Interviewer: The target is a sigma factor from Clostridioides difficile.

Its sequence: MDKNKMLKTLVRKAQSGDELAFNDILNVLDKEIKINASIYAKYLEGIFEKDDLIAEAQAGLWKSIMNYKIEIEYVSAYFQKVIKNNILRLVNKSKTQKFTNEILVLNK

The starting nanobody, numbered sequentially along the chain: QVQLQESGGGSVQAGGSLTLSCAASGYGFTIYMMGWFRQAPGKENEGVAAIDLNDGSTTYADSVKGRFTISRDNAKDTVYLRMNSLKPEDTAIYYCASLAKPRDTGLSPRYWGQGTQVTVSS

Modelled complex:
């Protein structure tokens, strides 16, 4: 069974409330989550760490699974984009926080 | 990439006013945050003011609150720092900085201008 077909099946199970199916999706995508988190962790600023990127990607996947539509043909590629987008969102948020904190001088 | 150009610096007596401008240009990015930093001789770089270009919210350093005002033009490609009641301790090189979001998925790098000198004499 190809990865795309397997992910589609797991998504339908997860949408019906199967928590094991959600965990199976995370396991299938674990390498992609960790690779993206490692690539972008070096750009983090402020109080965020690599584990925050991993958690953000997992949260974004949960949301995408709950909103998944059958018309999304290439679900594996879709989830890889969700992972990258959520990781980059937190990295970019960390830069905004640092920009503002430098003006407020909150740590003095 | 984004380019930032400051203007409006100069010399003024204490109590005077100056307005700095920072014009942004670039391709492939949307600027969403702009601000001013300054560095006086022998001192560390410090933040002065920032504006969120999406919602217009502003942030000011305590040392300039009530005296300085940051604003933007309607096109959101130029910001201004109106500096009133200037003091000798405001003397510094003022740098414009921005955060820009690429139109495609990517990092939001920080960009800097070249700086403009403000000198306040007593």

The structures, and whether each change helps or harms binding, are computed predictions that no measurement has confirmed.

What happens when the binder takes A97M and G106P, both in CDR3?

Designer: The pair is predicted to destabilize the complex severely, leaving no reliable pose. In the starting design, A97 packs against the target's F99, and the backbone of G106 hydrogen-bonds to the target's N92. Methionine needs more room and proline restricts the backbone, so either could be responsible.

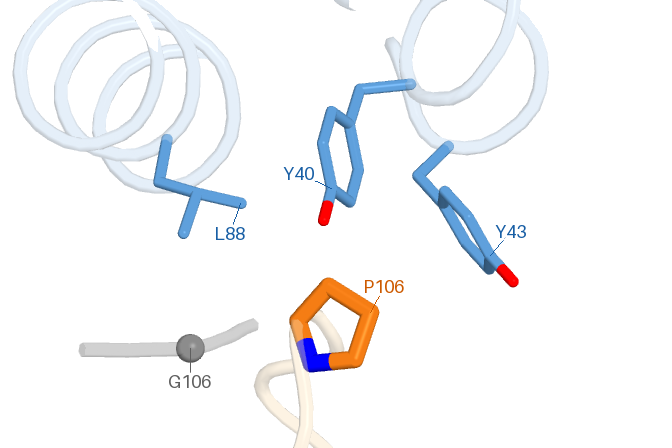
G106P near target Y40, Y43 and L88, with the old side chain gray, the new one orange and target residues blue. Each close-up shows one of several predicted models, with close polar atoms joined by dashes; a bond that most other predictions lack is treated as absent in the text.

Interviewer: And A97L alone?

Designer: That too is predicted to destabilize the complex greatly, and the binder cannot be placed with confidence. Leucine is hydrophobic like alanine but much larger. I infer that the small methyl group leaves space that the ring of target F99 needs.

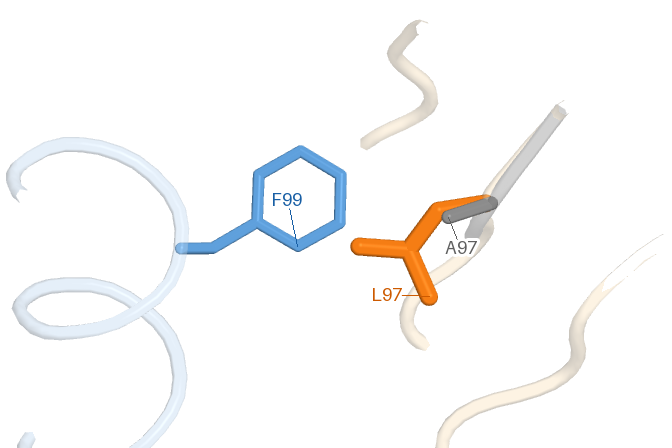
A97L beside target F99, with the variant laid onto the earlier pose.

Interviewer: What about L99I with L107S, also in CDR3?

Designer: A large destabilization is predicted, with no dependable binding geometry. Binder L99 normally packs against target K95, T96 and F99, and binder L107 against target Y43 and L88. Isoleucine branches closer to the backbone and serine gives up hydrophobic surface, but their effects can't be separated.

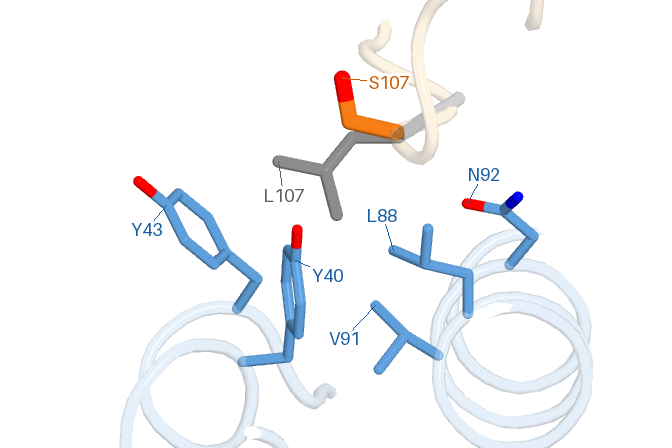
L107S overlaid on the earlier pose, with target Y40, Y43, L88, V91 and N92.

Interviewer: How does G35D in CDR1 fare?

Designer: It is predicted to destabilize the complex sharply, and no convincing pose emerges. The glycine only grazes target F99, but its lack of a side chain may be what matters. Aspartate would put bulk and charge beside an aromatic ring.

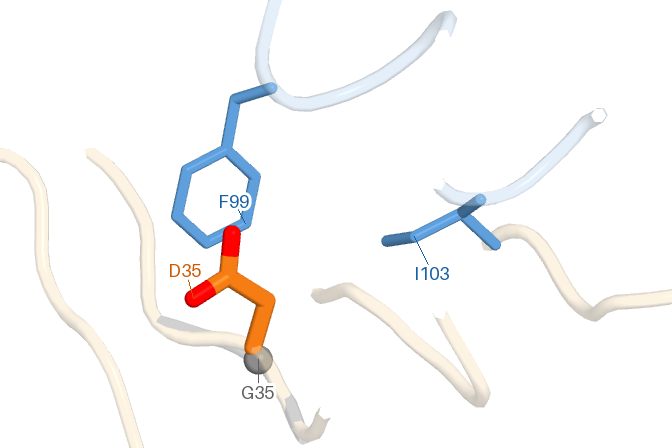
G35D superimposed on the earlier pose, near target F99 and I103.

Interviewer: Suppose T59L in CDR2 is combined with R110H in CDR3.

Designer: The complex is predicted to be far less stable, and its arrangement becomes uncertain. Binder T59 rests on target I103 and L104, while R110 packs on target F99 and forms a salt bridge with E102. Histidine is shorter and mostly uncharged, so losing that bridge is a plausible cause, though the leucine may contribute.

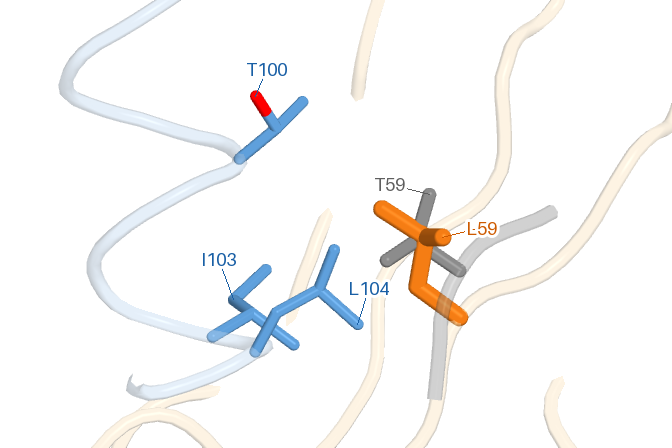
T59L with target T100, I103 and L104.

Interviewer: What do S98V and L99N do in CDR3?

Designer: Together they are predicted to destabilize the complex. Binder residue 98 only brushes target F99, before and after. N99 keeps its contact with that ring and hydrogen-bonds to the target's K95 backbone, but loses leucine's packing on K95 and T96. Elsewhere, binder T59 gains target T100 and binder T105 leaves target L88. The new hydrogen bond may not repay the lost packing.

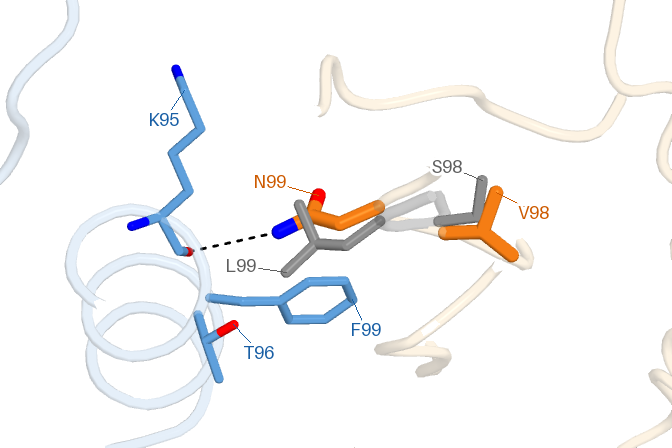
L99N and S98V beside target K95, T96 and F99.

Interviewer: And S98R with L107F?

Designer: This variant is predicted to destabilize the complex heavily, with no trustworthy pose. Both side chains grow, one at the edge of target F99 and the other where leucine meets target Y43 and L88. Crowding at either site could explain it.

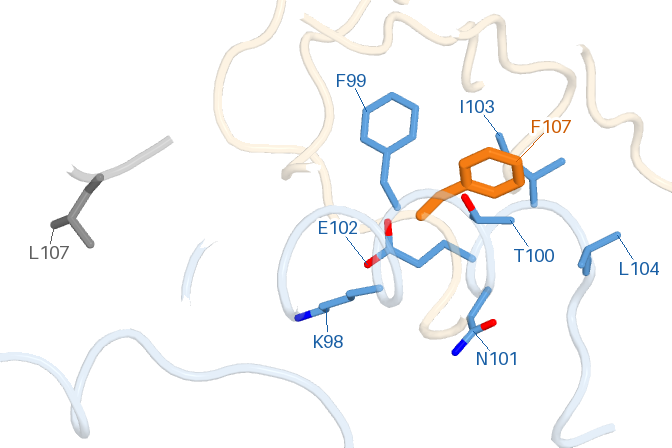
L107F with the variant laid onto the earlier pose, showing target K98 through L104.

Interviewer: How about T59I with G106L?

Designer: The prediction is a major destabilization, and the binder's placement is unresolved. Isoleucine is chemically reasonable beside target I103 and L104. Leucine adds bulk where glycine's backbone bonds to target N92, which makes it my suspect, although this pair can't establish that.

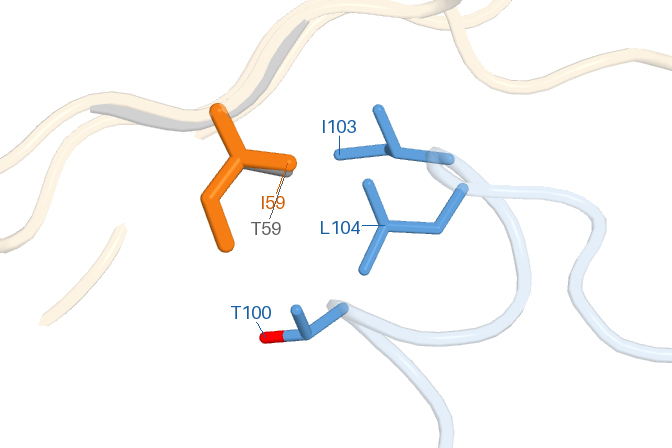
T59I overlaid on the earlier pose, with target T100, I103 and L104.

Interviewer: What is the outcome for T59Y with R110M?

Designer: They are predicted to destabilize the complex greatly, again without a credible pose. Methionine is long enough to cover target F99, but has no charge to pair with E102. Tyrosine also brings a large ring to threonine's spot against target I103 and L104.

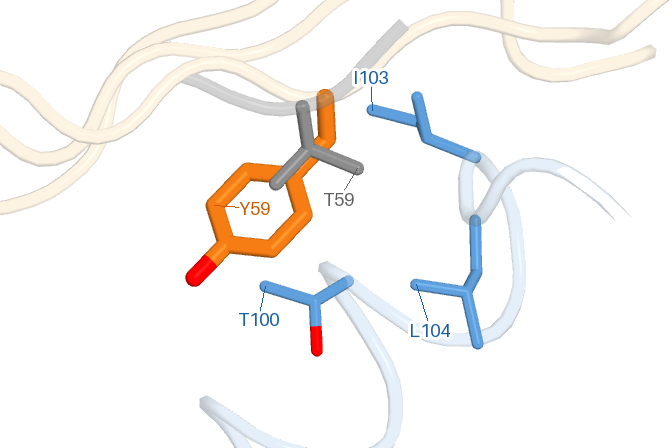
T59Y near target T100, I103 and L104.

Interviewer: And A50N in CDR2 with R110K?

Designer: Strong destabilization is predicted, and the model settles on no reliable arrangement. Both original residues pack against target F99. Asparagine puts a larger polar group by that ring, while lysine keeps the charge but lacks arginine's flat guanidinium group. Keeping a positive charge at 110 isn't enough in this pairing.

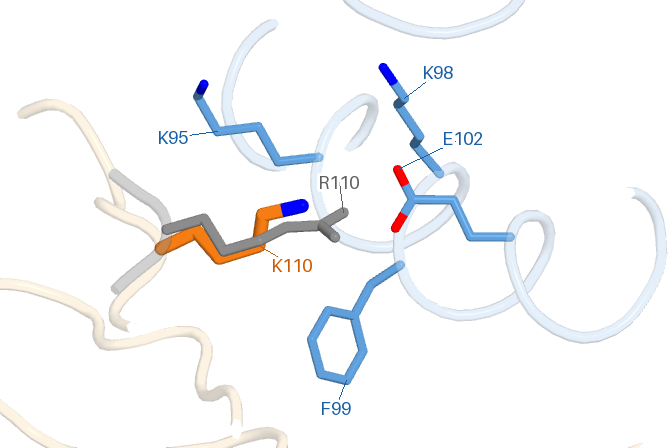
R110K among target K95, K98, F99 and E102.

Interviewer: What happens when T59I is paired with T105I in CDR3?

Designer: This pair is predicted to stabilize the complex, and it becomes the working design. The pose shifts, and I59 packs on target T100 and I103, where threonine met I103 and L104. I105 gives up threonine's hydrogen bond to target N85 but still packs on N85 and L88. Extra hydrophobic surface may help at either site. Since isoleucine at 59 is tolerated here, G106L looks the likelier culprit in their earlier pairing.

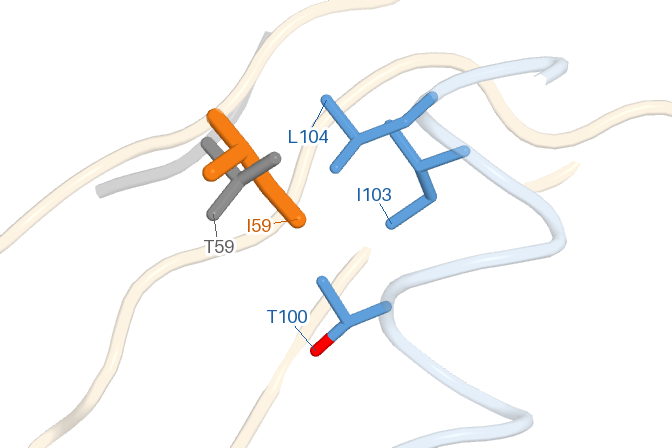
T59I against target T100, I103 and L104.

Interviewer: On that design, what does G106A do?

Designer: It is predicted to destabilize the complex. The backbone hydrogen bond to target N92 survives, though the pose moves, so the contacts don't explain the loss. The loop may need glycine's backbone freedom or its small size.

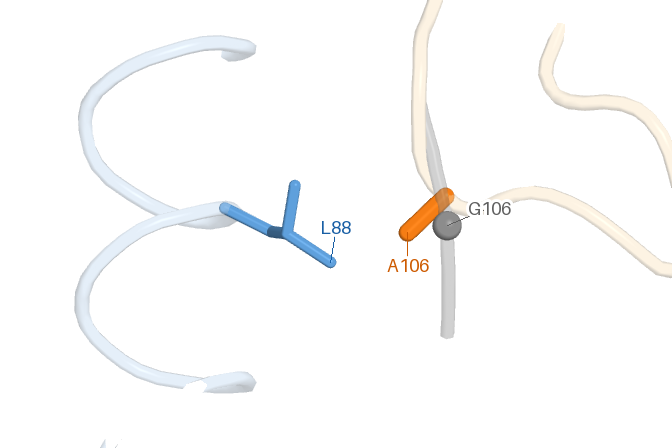
G106A beside target L88.

Interviewer: And returning to threonine with I59T, along with S108A in CDR3?

Designer: Predicted stability is essentially unchanged, so neither is kept. T59 touches target L104 as well as T100 and I103. A108 retains the backbone hydrogen bond to target N92 but loses serine's additional hydrogen bond and packing there. As the pose shifts, binder Y32 gains packing on target N92 and T96, and binder M33 on T96, which may compensate.

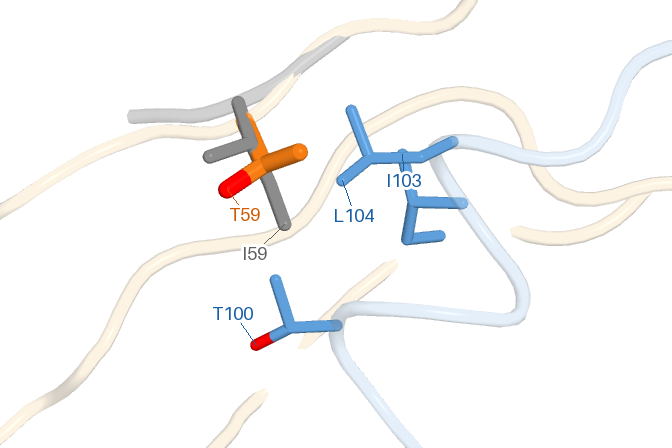
I59T with target T100, I103 and L104.

Interviewer: What about P109D in CDR3?

Designer: The mutation is predicted to stabilize the complex and joins the working design. Neither proline nor aspartate makes a lasting target contact, but the pose shifts and binder L107 now also packs on target V91. Removing proline's constraint may let the loop settle better, or the negative charge may suit this lysine-rich target.

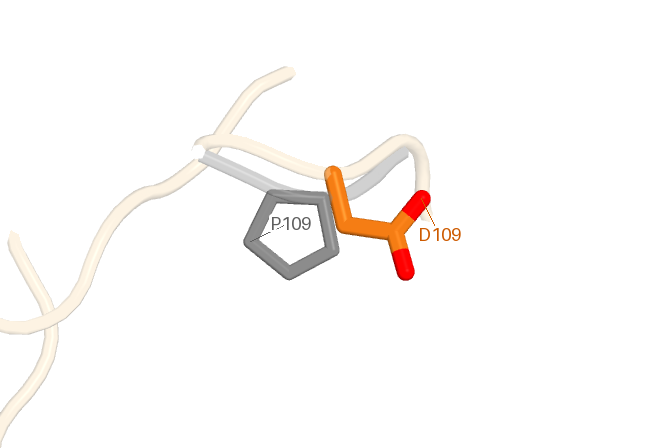
P109D, with no target residue close enough to be drawn.

Interviewer: How does G106S compare?

Designer: Serine is predicted to destabilize the complex. Its backbone still bonds to target N92, but Y32, in the binder's CDR1, loses its hydrogen bond to target T96. Like alanine, it is small and still costly, which suggests that this position needs glycine itself.

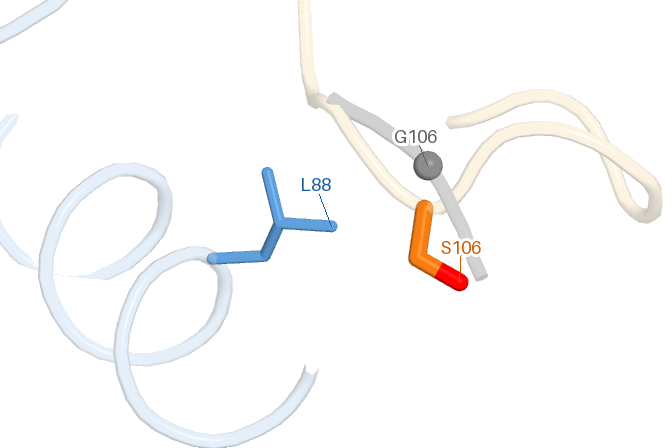
G106S beside target L88.

Interviewer: What comes of Y32H with L107R?

Designer: The two are predicted to destabilize the complex. H32 has no stable target contact, so tyrosine's hydrogen bond to T96 is gone. R107 keeps target Y43 and reaches K95, but leaves L88 and V91. Binder L99 gains packing on target K95 and binder D109 forms a salt bridge with it, while binder I105 loses target N85. Those gains apparently don't cover the losses.

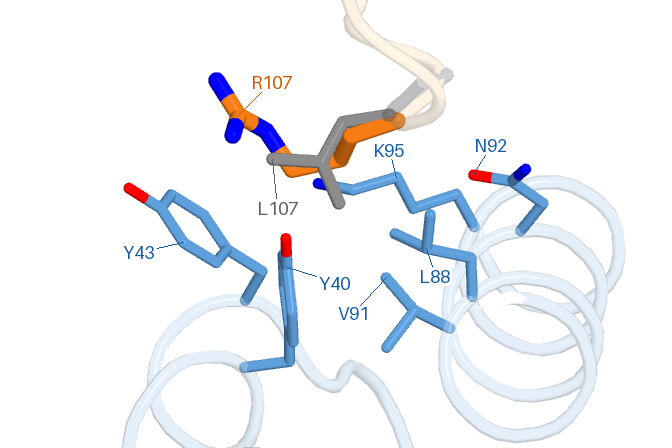
L107R among target Y40, Y43, L88, V91, N92 and K95.

Interviewer: And K101I with P102D in CDR3?

Designer: They are predicted to stabilize the complex, and both are carried forward. The contacts don't show why. Binder residue 101 only skims target N92 and residue 102 has no persistent contact, before or after. Binder I105 even loses target N85, and binder L107 loses V91. A change in loop shape or the more negative charge could be responsible.

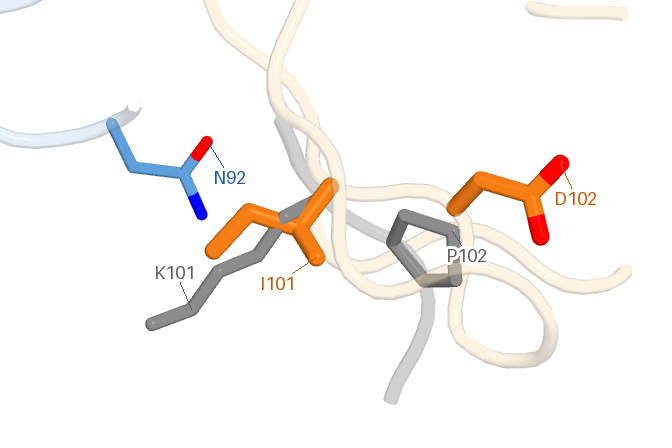
K101I and P102D near target N92.

Interviewer: What does L107V do?

Designer: It is predicted to leave stability about the same, so leucine stays. Valine keeps target Y43 and trades L88 for Y40. That surface seems to accept a somewhat smaller aliphatic side chain.

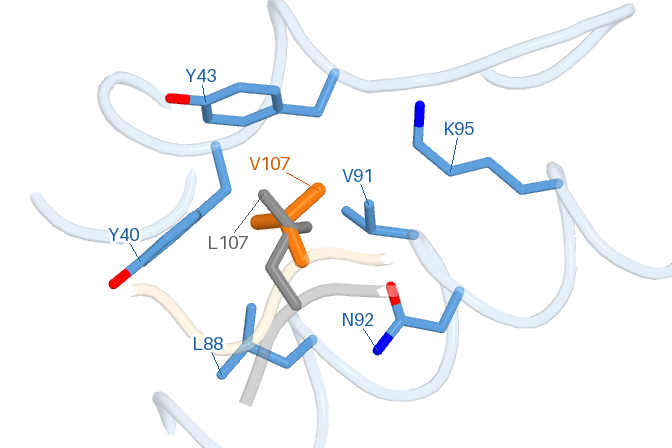
L107V with target Y40, Y43, L88, V91, N92 and K95.

Interviewer: Which design is best overall?

Designer: The one carrying T59I, K101I, P102D, T105I and P109D. It is predicted to form a far more stable complex than the starting nanobody, with a confidently modelled interface.

Its sequence: QVQLQESGGGSVQAGGSLTLSCAASGYGFTIYMMGWFRQAPGKENEGVAAIDLNDGSTIYADSVKGRFTISRDNAKDTVYLRMNSLKPEDTAIYYCASLAIDRDIGLSDRYWGQGTQVTVSS

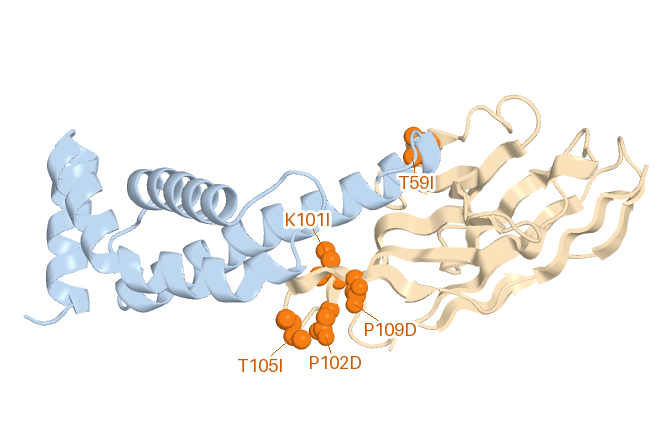
The final complex, with the target pale blue, the binder pale orange and side chains that differ from the start as orange spheres.

Interviewer: So what does this target want from a binder?

Designer: The predictions favor a close, largely hydrophobic fit around target F99, supplied by binder M33, framework F37, A50, A97, L99 and R110. Keep that pocket's small residues small, since leucine at 97 or aspartate at nearby 35 is very costly on its own. Arginine at 110 also pairs with target E102, and every variant replacing it fares badly, though always alongside another mutation.

Along the rest of the helical site, they favor glycine at binder 106, whose backbone joins that of 108 in bonding to target N92, and tyrosine at 32 for target T96. Leucine or valine suits 107, against target Y43. Isoleucine at 59 covers target T100, I103 and L104, although threonine also appears acceptable.

The room for improvement seems to lie mostly at the margins of CDR3, in aspartate at 109, the I101 and D102 pair, and isoleucine at 105, introduced together with I59. The predictions argue against crowding target F99, adding a side chain at binder 106, or trading hydrophobic packing for polar contacts at binder 99 and 107.